Side-chain replacements in a minibinder against a putative pyridoxamine 5'-phosphate oxidase domain

The target is a pyridoxamine 5'-phosphate oxidase putative domain-containing protein from Actinomycetota.

Target sequence: MTVTIPPEVSTFLAGKPVMGSAEQVVPLLTIDSNGFPHACLLSRAQLDATDTEVRAAITSWGTRENLRNHGVALILVTLGDTVHHLKVGVLHAHDENRVLLVAFELIAYKSDSLGIEIQPMTFLAGPWISSLEHWDETAIMLRSLGDR

Starting binder sequence: GVEEQIFELGDGMLLIIIKEPVDPKDGSKYKVTVAQVDKDDPEDKDVVELILDSLEEAEQVVNTAKNRFLN

Predicted structure:
Amino acid sequence: MTVTIPPEVSTFLAGKPVMGSAEQVVPLLTIDSNGFPHACLLSRAQLDATDTEVRAAITSWGTRENLRNHGVALILVTLGDTVHHLKVGVLHAHDENRVLLVAFELIAYKSDSLGIEIQPMTFLAGPWISSLEHWDETAIMLRSLGDR
Amino acid sequence: GVEEQIFELGDGMLLIIIKEPVDPKDGSKYKVTVAQVDKDDPEDKDVVELILDSLEEAEQVVNTAKNRFLN
Repeated sequence: MTVTIPPEVSTFLAGKPVMGSAEQVVPLLTIDSNGFPHACLLSRAQLDATDTEVRAAITSWGTRENLRNHGVALILVTLGDTVHHLKVGVLHAHDENRVLLVAFELIAYKSDSLGIEIQPMTFLAGPWISSLEHWDETAIMLRSLGDR
Repeated sequence: GVEEQIFELGDGMLLIIIKEPVDPKDGSKYKVTVAQVDKDDPEDKDVVELILDSLEEAEQVVNTAKNRFLN
């Protein structure tokens, strides 16, 4: 059974940071070797999405190890008054230029709402973080993953 | 001076972070180099160099690189 990503969520994940603006931190939670949640802090710079797939570029070596050992994750996206819970499973993963490129299928979806606007964790998008993490190359690699 | 930190990653990879003044006589700008290097093939590497306008900003880049790769 294939669960589809809500369109507003896939649209958000397929977008890219705007330089000089606040950008949402998107947690990607994996399972560590002791069975505890491990948080990797992404942004849209390391994400892409289709109707059925979420794609991530993982630079964190701890997160890469967790995904190799247990190929599931939880991705949390905040839009307005709602946090969208994307429970995902690894379809395939590929090492490219010292980055793990992962295609995830959506296994389950849930939303939680406060009924009032939520202020997510954010950071200011800027040129040195963009350069440090190769944002332009990353976007190209993610878009090309799996012959979109 | 020059500060260098080296961390072991998985799969035989190293993370190398170098912070150094651009001009030793002018302490206003710093270069931070962040590299991922294969221990068994050092020519196969990913290197980013950034020029920062203060020590404080350079230290911020160093800390960010550590957190983003080692987490």

Every structure and every verdict on binding here comes from prediction, not measurement.

The first design carries R68L, and it is predicted to bind about as tightly as the starting binder, which remains the baseline. From the binder's helix, the arginine forms a salt bridge with target E133 and a hydrogen bond to the backbone of target L41. Leucine gives these up, but it lies against target L132 and E133, and its backbone keeps a hydrogen bond to target T59 and adds another to S60. The new contacts seem to make up for the lost polar ones.

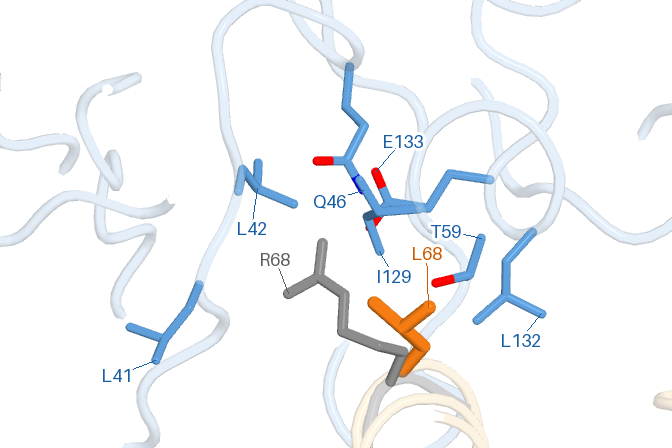
R68L, with the old side chain in gray, the new one in orange, and target residues including L41, T59, L132 and E133 in blue. The close-ups each come from a single predicted structure, whose polar contacts are dashed; the text counts only contacts that most of the models share.

The bottom line on G10D is poorer predicted binding. The glycine sits in a binder loop and only grazes target W61. Aspartate brings a negative charge close to target E65, so repulsion may contribute. Glycine also allows backbone angles that other residues find costly, and the loop may depend on that freedom.

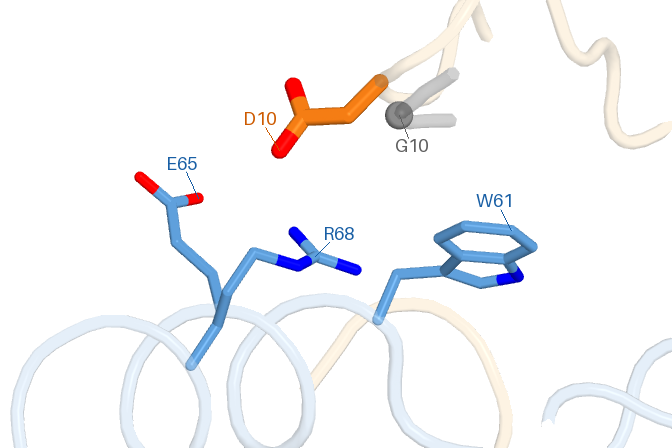
G10D, with target W61, E65 and R68.

If D11N is introduced into the same loop, binding is expected to stay about the same. The aspartate rests against target W61 and forms a salt bridge with the target's R68. Asparagine, similar in shape but neutral, keeps the tryptophan contact and loses the salt bridge, which therefore appears to be worth little. The baseline keeps D11.

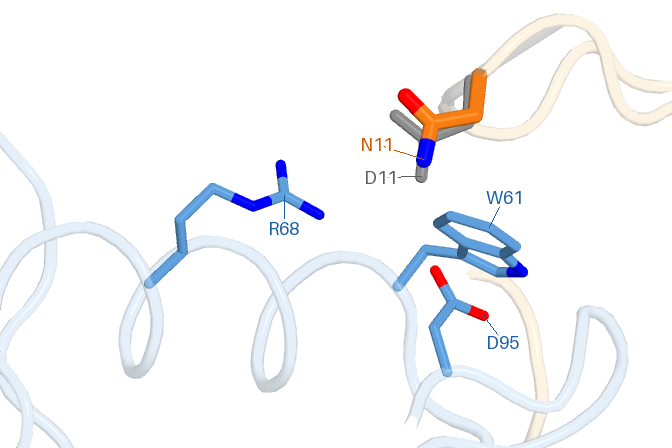
D11N, with target W61, R68 and D95.

The model says G10K weakens the interface. Lysine forms a salt bridge with target E65 that glycine cannot offer, and binder L52 and E57 come into contact with target W128, while binder D11 slips off target W61. Since both charges do worse at position 10, losing the glycine is a likelier explanation than electrostatics alone.

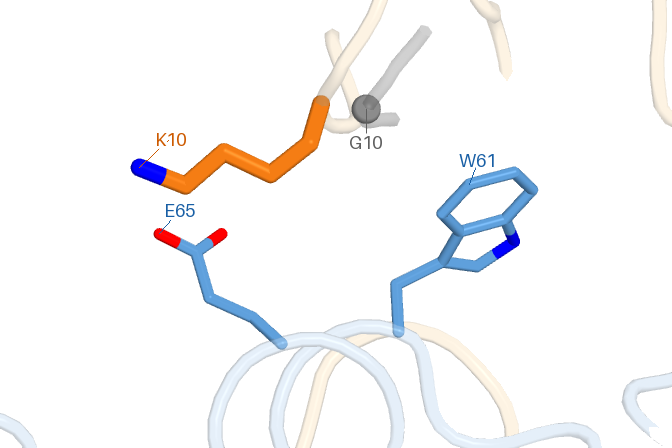
G10K, with target W61 and E65.

Next under evaluation is L9Y/Q36V, which gives a tighter predicted binder and becomes the baseline. On the binder's first strand, tyrosine lies against target W61 as leucine did. On the third strand, glutamine had hydrogen-bonded to target W61 and leaned on R98, whereas valine only brushes target N97 and R98. Around them, binder M13 shifts from target W61 to N97, binder D44 gains a backbone hydrogen bond to N97, and binder L52 reaches target W128. Binder D11 loses its hold on target W61 and R68. An aromatic ring suits a tryptophan partner and valine suits a strand, but this design alone cannot say which matters.

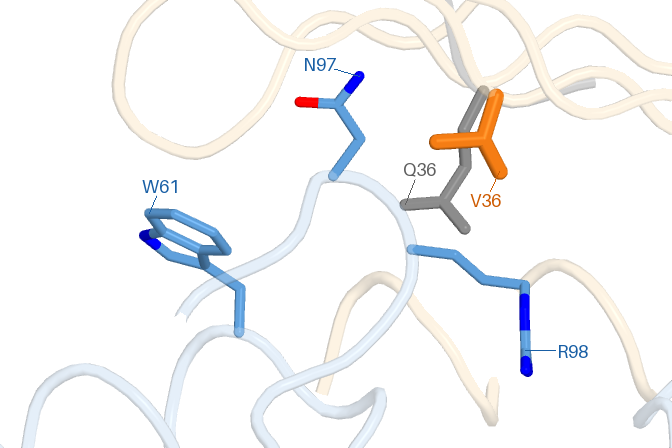
Q36V, with target W61, N97 and R98.

For D46I, the verdict is poorer predicted binding. In the baseline, this aspartate on the binder's fourth strand forms a salt bridge with target R98 and a hydrogen bond to target H134. Isoleucine touches both residues but can make neither interaction, and a new contact between binder V48 and target S131 does not compensate. This patch appears to want a polar, probably acidic, partner.

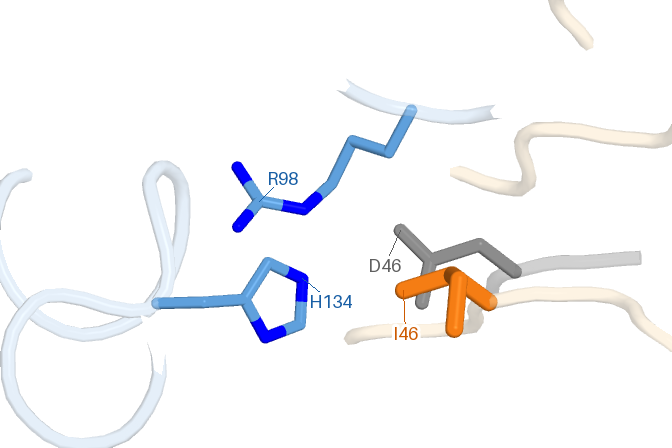
D46I, with target R98 and H134.

If F69Y goes into the end of the binder's helix, computed binding improves, so the replacement joins the baseline. Either ring lies against target T59 and R98, with a main-chain hydrogen bond to target W61, and the added hydroxyl has no evident partner. The differences lie elsewhere: binder V36 and D46 settle against target R98, and binder E57 hydrogen-bonds to target W128, while binder D44 loses its backbone bond to target N97. The gain may come from a subtly better seating of the binder.

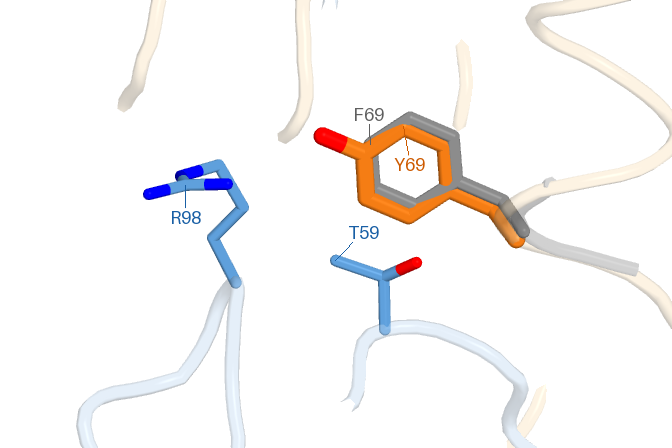
F69Y, with target T59 and R98.

According to the model, D11E/Y69D weakens the interface greatly. Binder position 11 only skims target W61 with either acid. At position 69, aspartate keeps the main-chain bond to W61 and gains a hydrogen bond to target T59 and a salt bridge with R98, but the ring that covered those residues is gone. That loss is the likelier cause, although the replacements are not tested separately.

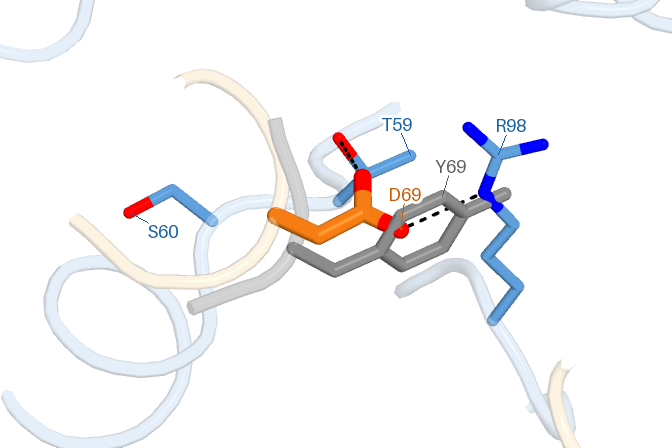
Y69D, with target T59, S60 and R98.

The design with T64I/Y69Q is predicted to be a far looser binder than the baseline. Isoleucine in the binder's helix meets target W128 and L132 just as threonine did. Glutamine at 69 hydrogen-bonds to the backbone of target R98 but gives up the ring's packing against T59 and R98. Among other shifts, binder E57 loses contact with target W128. T64I may share the blame, but once again a new polar bond seems a poor substitute for the aromatic ring.

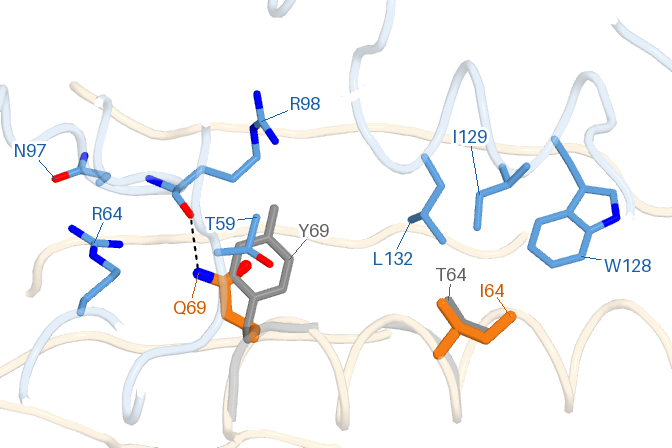
T64I/Y69Q, with target residues including T59, R98, W128 and L132.

The upshot of Y9L is essentially unchanged predicted binding. The restored leucine contacts target W61 as the tyrosine does. Binder M13 returns to W61 and binder D11 regains its salt bridge with target R68, while binder D46 loses its hydrogen bond to target H134 and binder L52 leaves target W128. With tyrosine dispensable here, Q36V looks the more likely source of the earlier gain, though valine's sparse contacts do not explain it. The baseline keeps Y9.

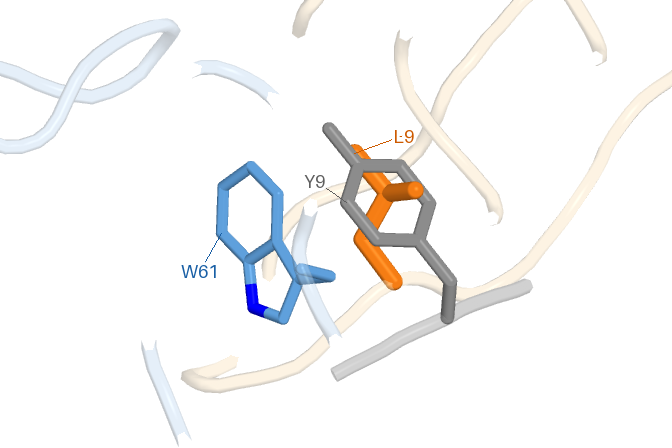
Y9L, with target W61.

If G10D is introduced again, now into the updated baseline, binding is predicted to weaken. This time the aspartate presses against target W61 and forms salt bridges with the target's R64 and R68, although it also approaches the like-charged target D95, and binder E57 loses its hydrogen bond to target W128. Quite different contacts give the same outcome, which supports the idea that the loop itself needs glycine.

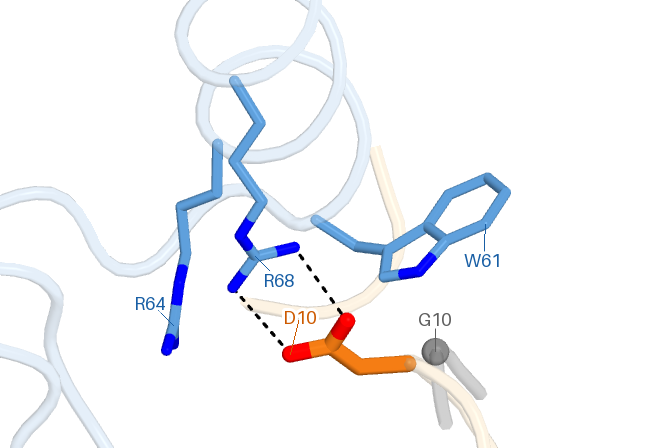
G10D, with target W61, R64 and R68.

The model has L50F weakening the interface. Leucine on the binder's fourth strand touches target W128, and phenylalanine extends that contact to target S131 and L132. However, binder L52 comes away from W128, binder E57 loses its hydrogen bond to it, and binder V48 moves from target H134 to S131. The larger ring probably gains its contacts at the expense of its neighbours' fit.

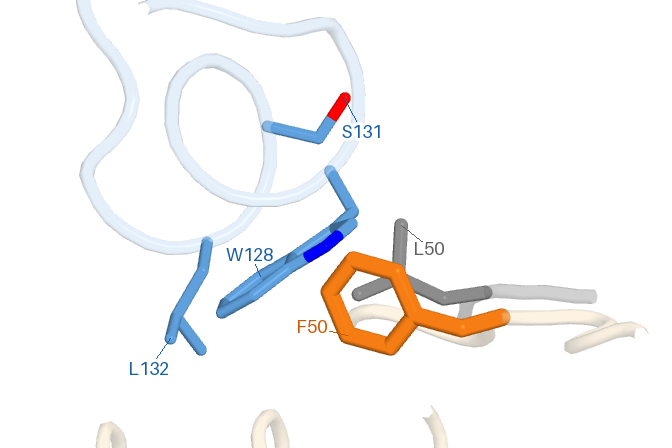
L50F, with target W128, S131 and L132.

With Q60W under evaluation, the design is computed to bind as tightly as the baseline. Glutamine in the binder's helix already lies alongside target W128. Tryptophan takes over that contact, while binder E57 loses both its packing and its hydrogen bond there. It looks like an even exchange, and Q60 stays.

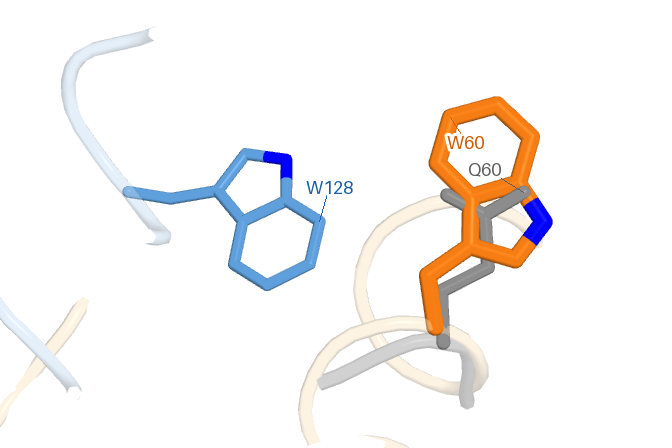
Q60W, with target W128.

The bottom line for L50M/Y69F is weaker modelled binding. Methionine keeps the leucine's contact with target W128 and adds target L132, and phenylalanine makes the same contacts as tyrosine at target T59, R98 and W61. Binder E57 again loses its hydrogen bond to W128. Undoing the favorable F69Y could account for the decline, so the effect of methionine itself remains uncertain.

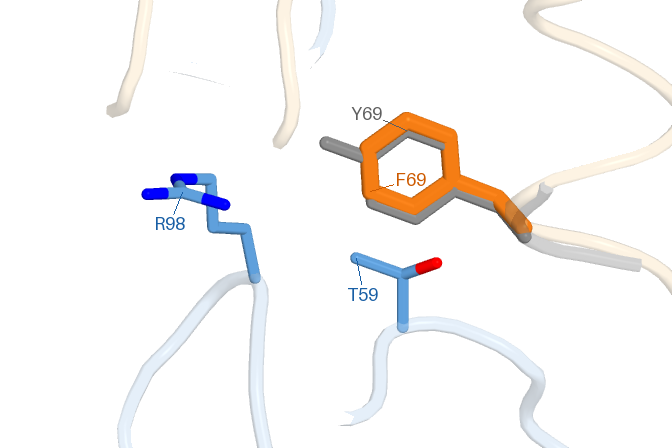
Y69F, with target T59 and R98.

If R68M is placed in the binder's helix, predicted binding improves, and this design becomes the baseline. Methionine gives up the arginine's salt bridge with target E133 but still touches that residue, keeps the backbone hydrogen bonds to target T59 and S60, and adds packing against T59 and L132. A flexible, unbranched hydrophobic chain plausibly fits this surface well. Leucine also reached L132 and only broke even, but it was tried in the starting binder, so the comparison is imperfect.

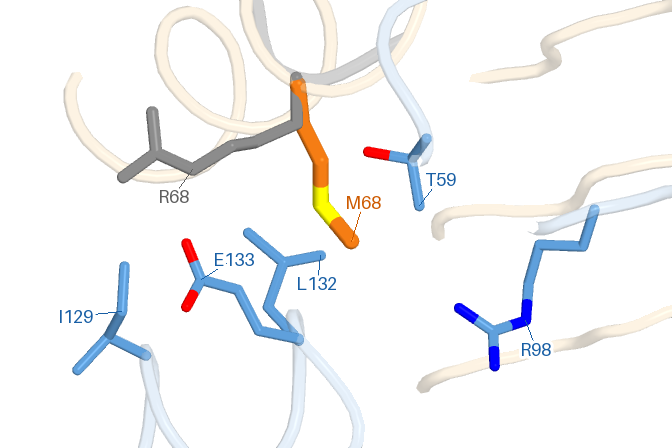
R68M, with target T59, R98, I129, L132 and E133.

The model finds that Y69E weakens the interface severely. Glutamate retains the main-chain bond to target W61 but loses the ring's contacts with target T59 and R98, and it forms no salt bridge with that arginine. Binder V48 also parts from target H134. As a lone replacement, this is the clearest evidence that the aromatic side chain at 69 matters.

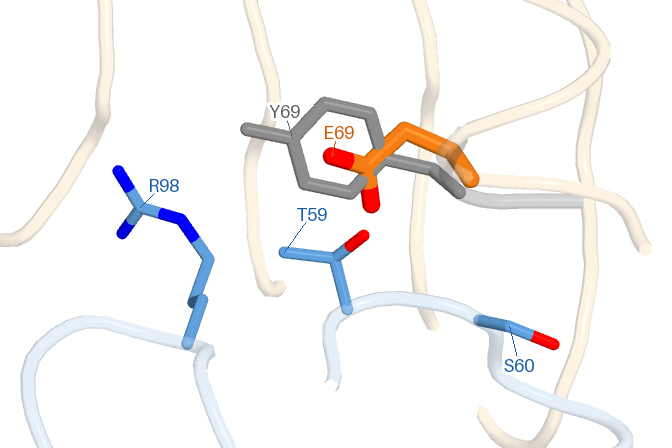
Y69E, with target T59, S60 and R98.

The best design overall carries L9Y/Q36V/R68M/F69Y. It is predicted to bind far better than the starting binder, and its interface is modelled with confidence.

Final binder sequence: GVEEQIFEYGDGMLLIIIKEPVDPKDGSKYKVTVAVVDKDDPEDKDVVELILDSLEEAEQVVNTAKNMYLN

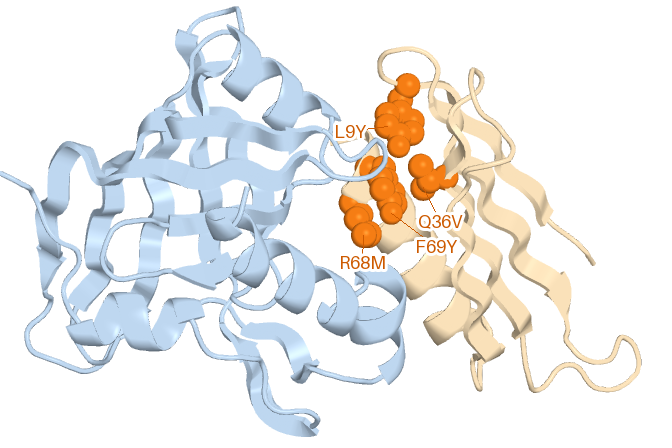
The whole final complex, with the target in pale blue, the binder in pale orange, and the side chains that differ from the start as orange spheres.

What the predictions favor most clearly is an aromatic ring at binder position 69, tyrosine ahead of phenylalanine, lying across target T59 and R98. Next to it they favor methionine at 68, reaching target T59, L132 and E133. The backbones of binder residues 68, 69 and 71 fasten this end of the binder to the target stretch from T59 to G62 through hydrogen bonds.

Target W128 and L132 are covered by modestly sized binder side chains, including V34, L50, L52, V61, T64 and A65, and extra bulk nearby is neutral at position 60 and harmful as phenylalanine at 50. The predictions favor aspartate at binder position 46, facing target R98 and H134, glycine at 10, and probably valine at 36. Target W61 accepts either leucine or tyrosine from position 9, and position 11 can do without its charge. The replacements to avoid are a charged residue at 10, a hydrophobic one such as isoleucine at 46, and above all an acid or amide at 69, even when the modelled structure shows a new salt bridge or hydrogen bond.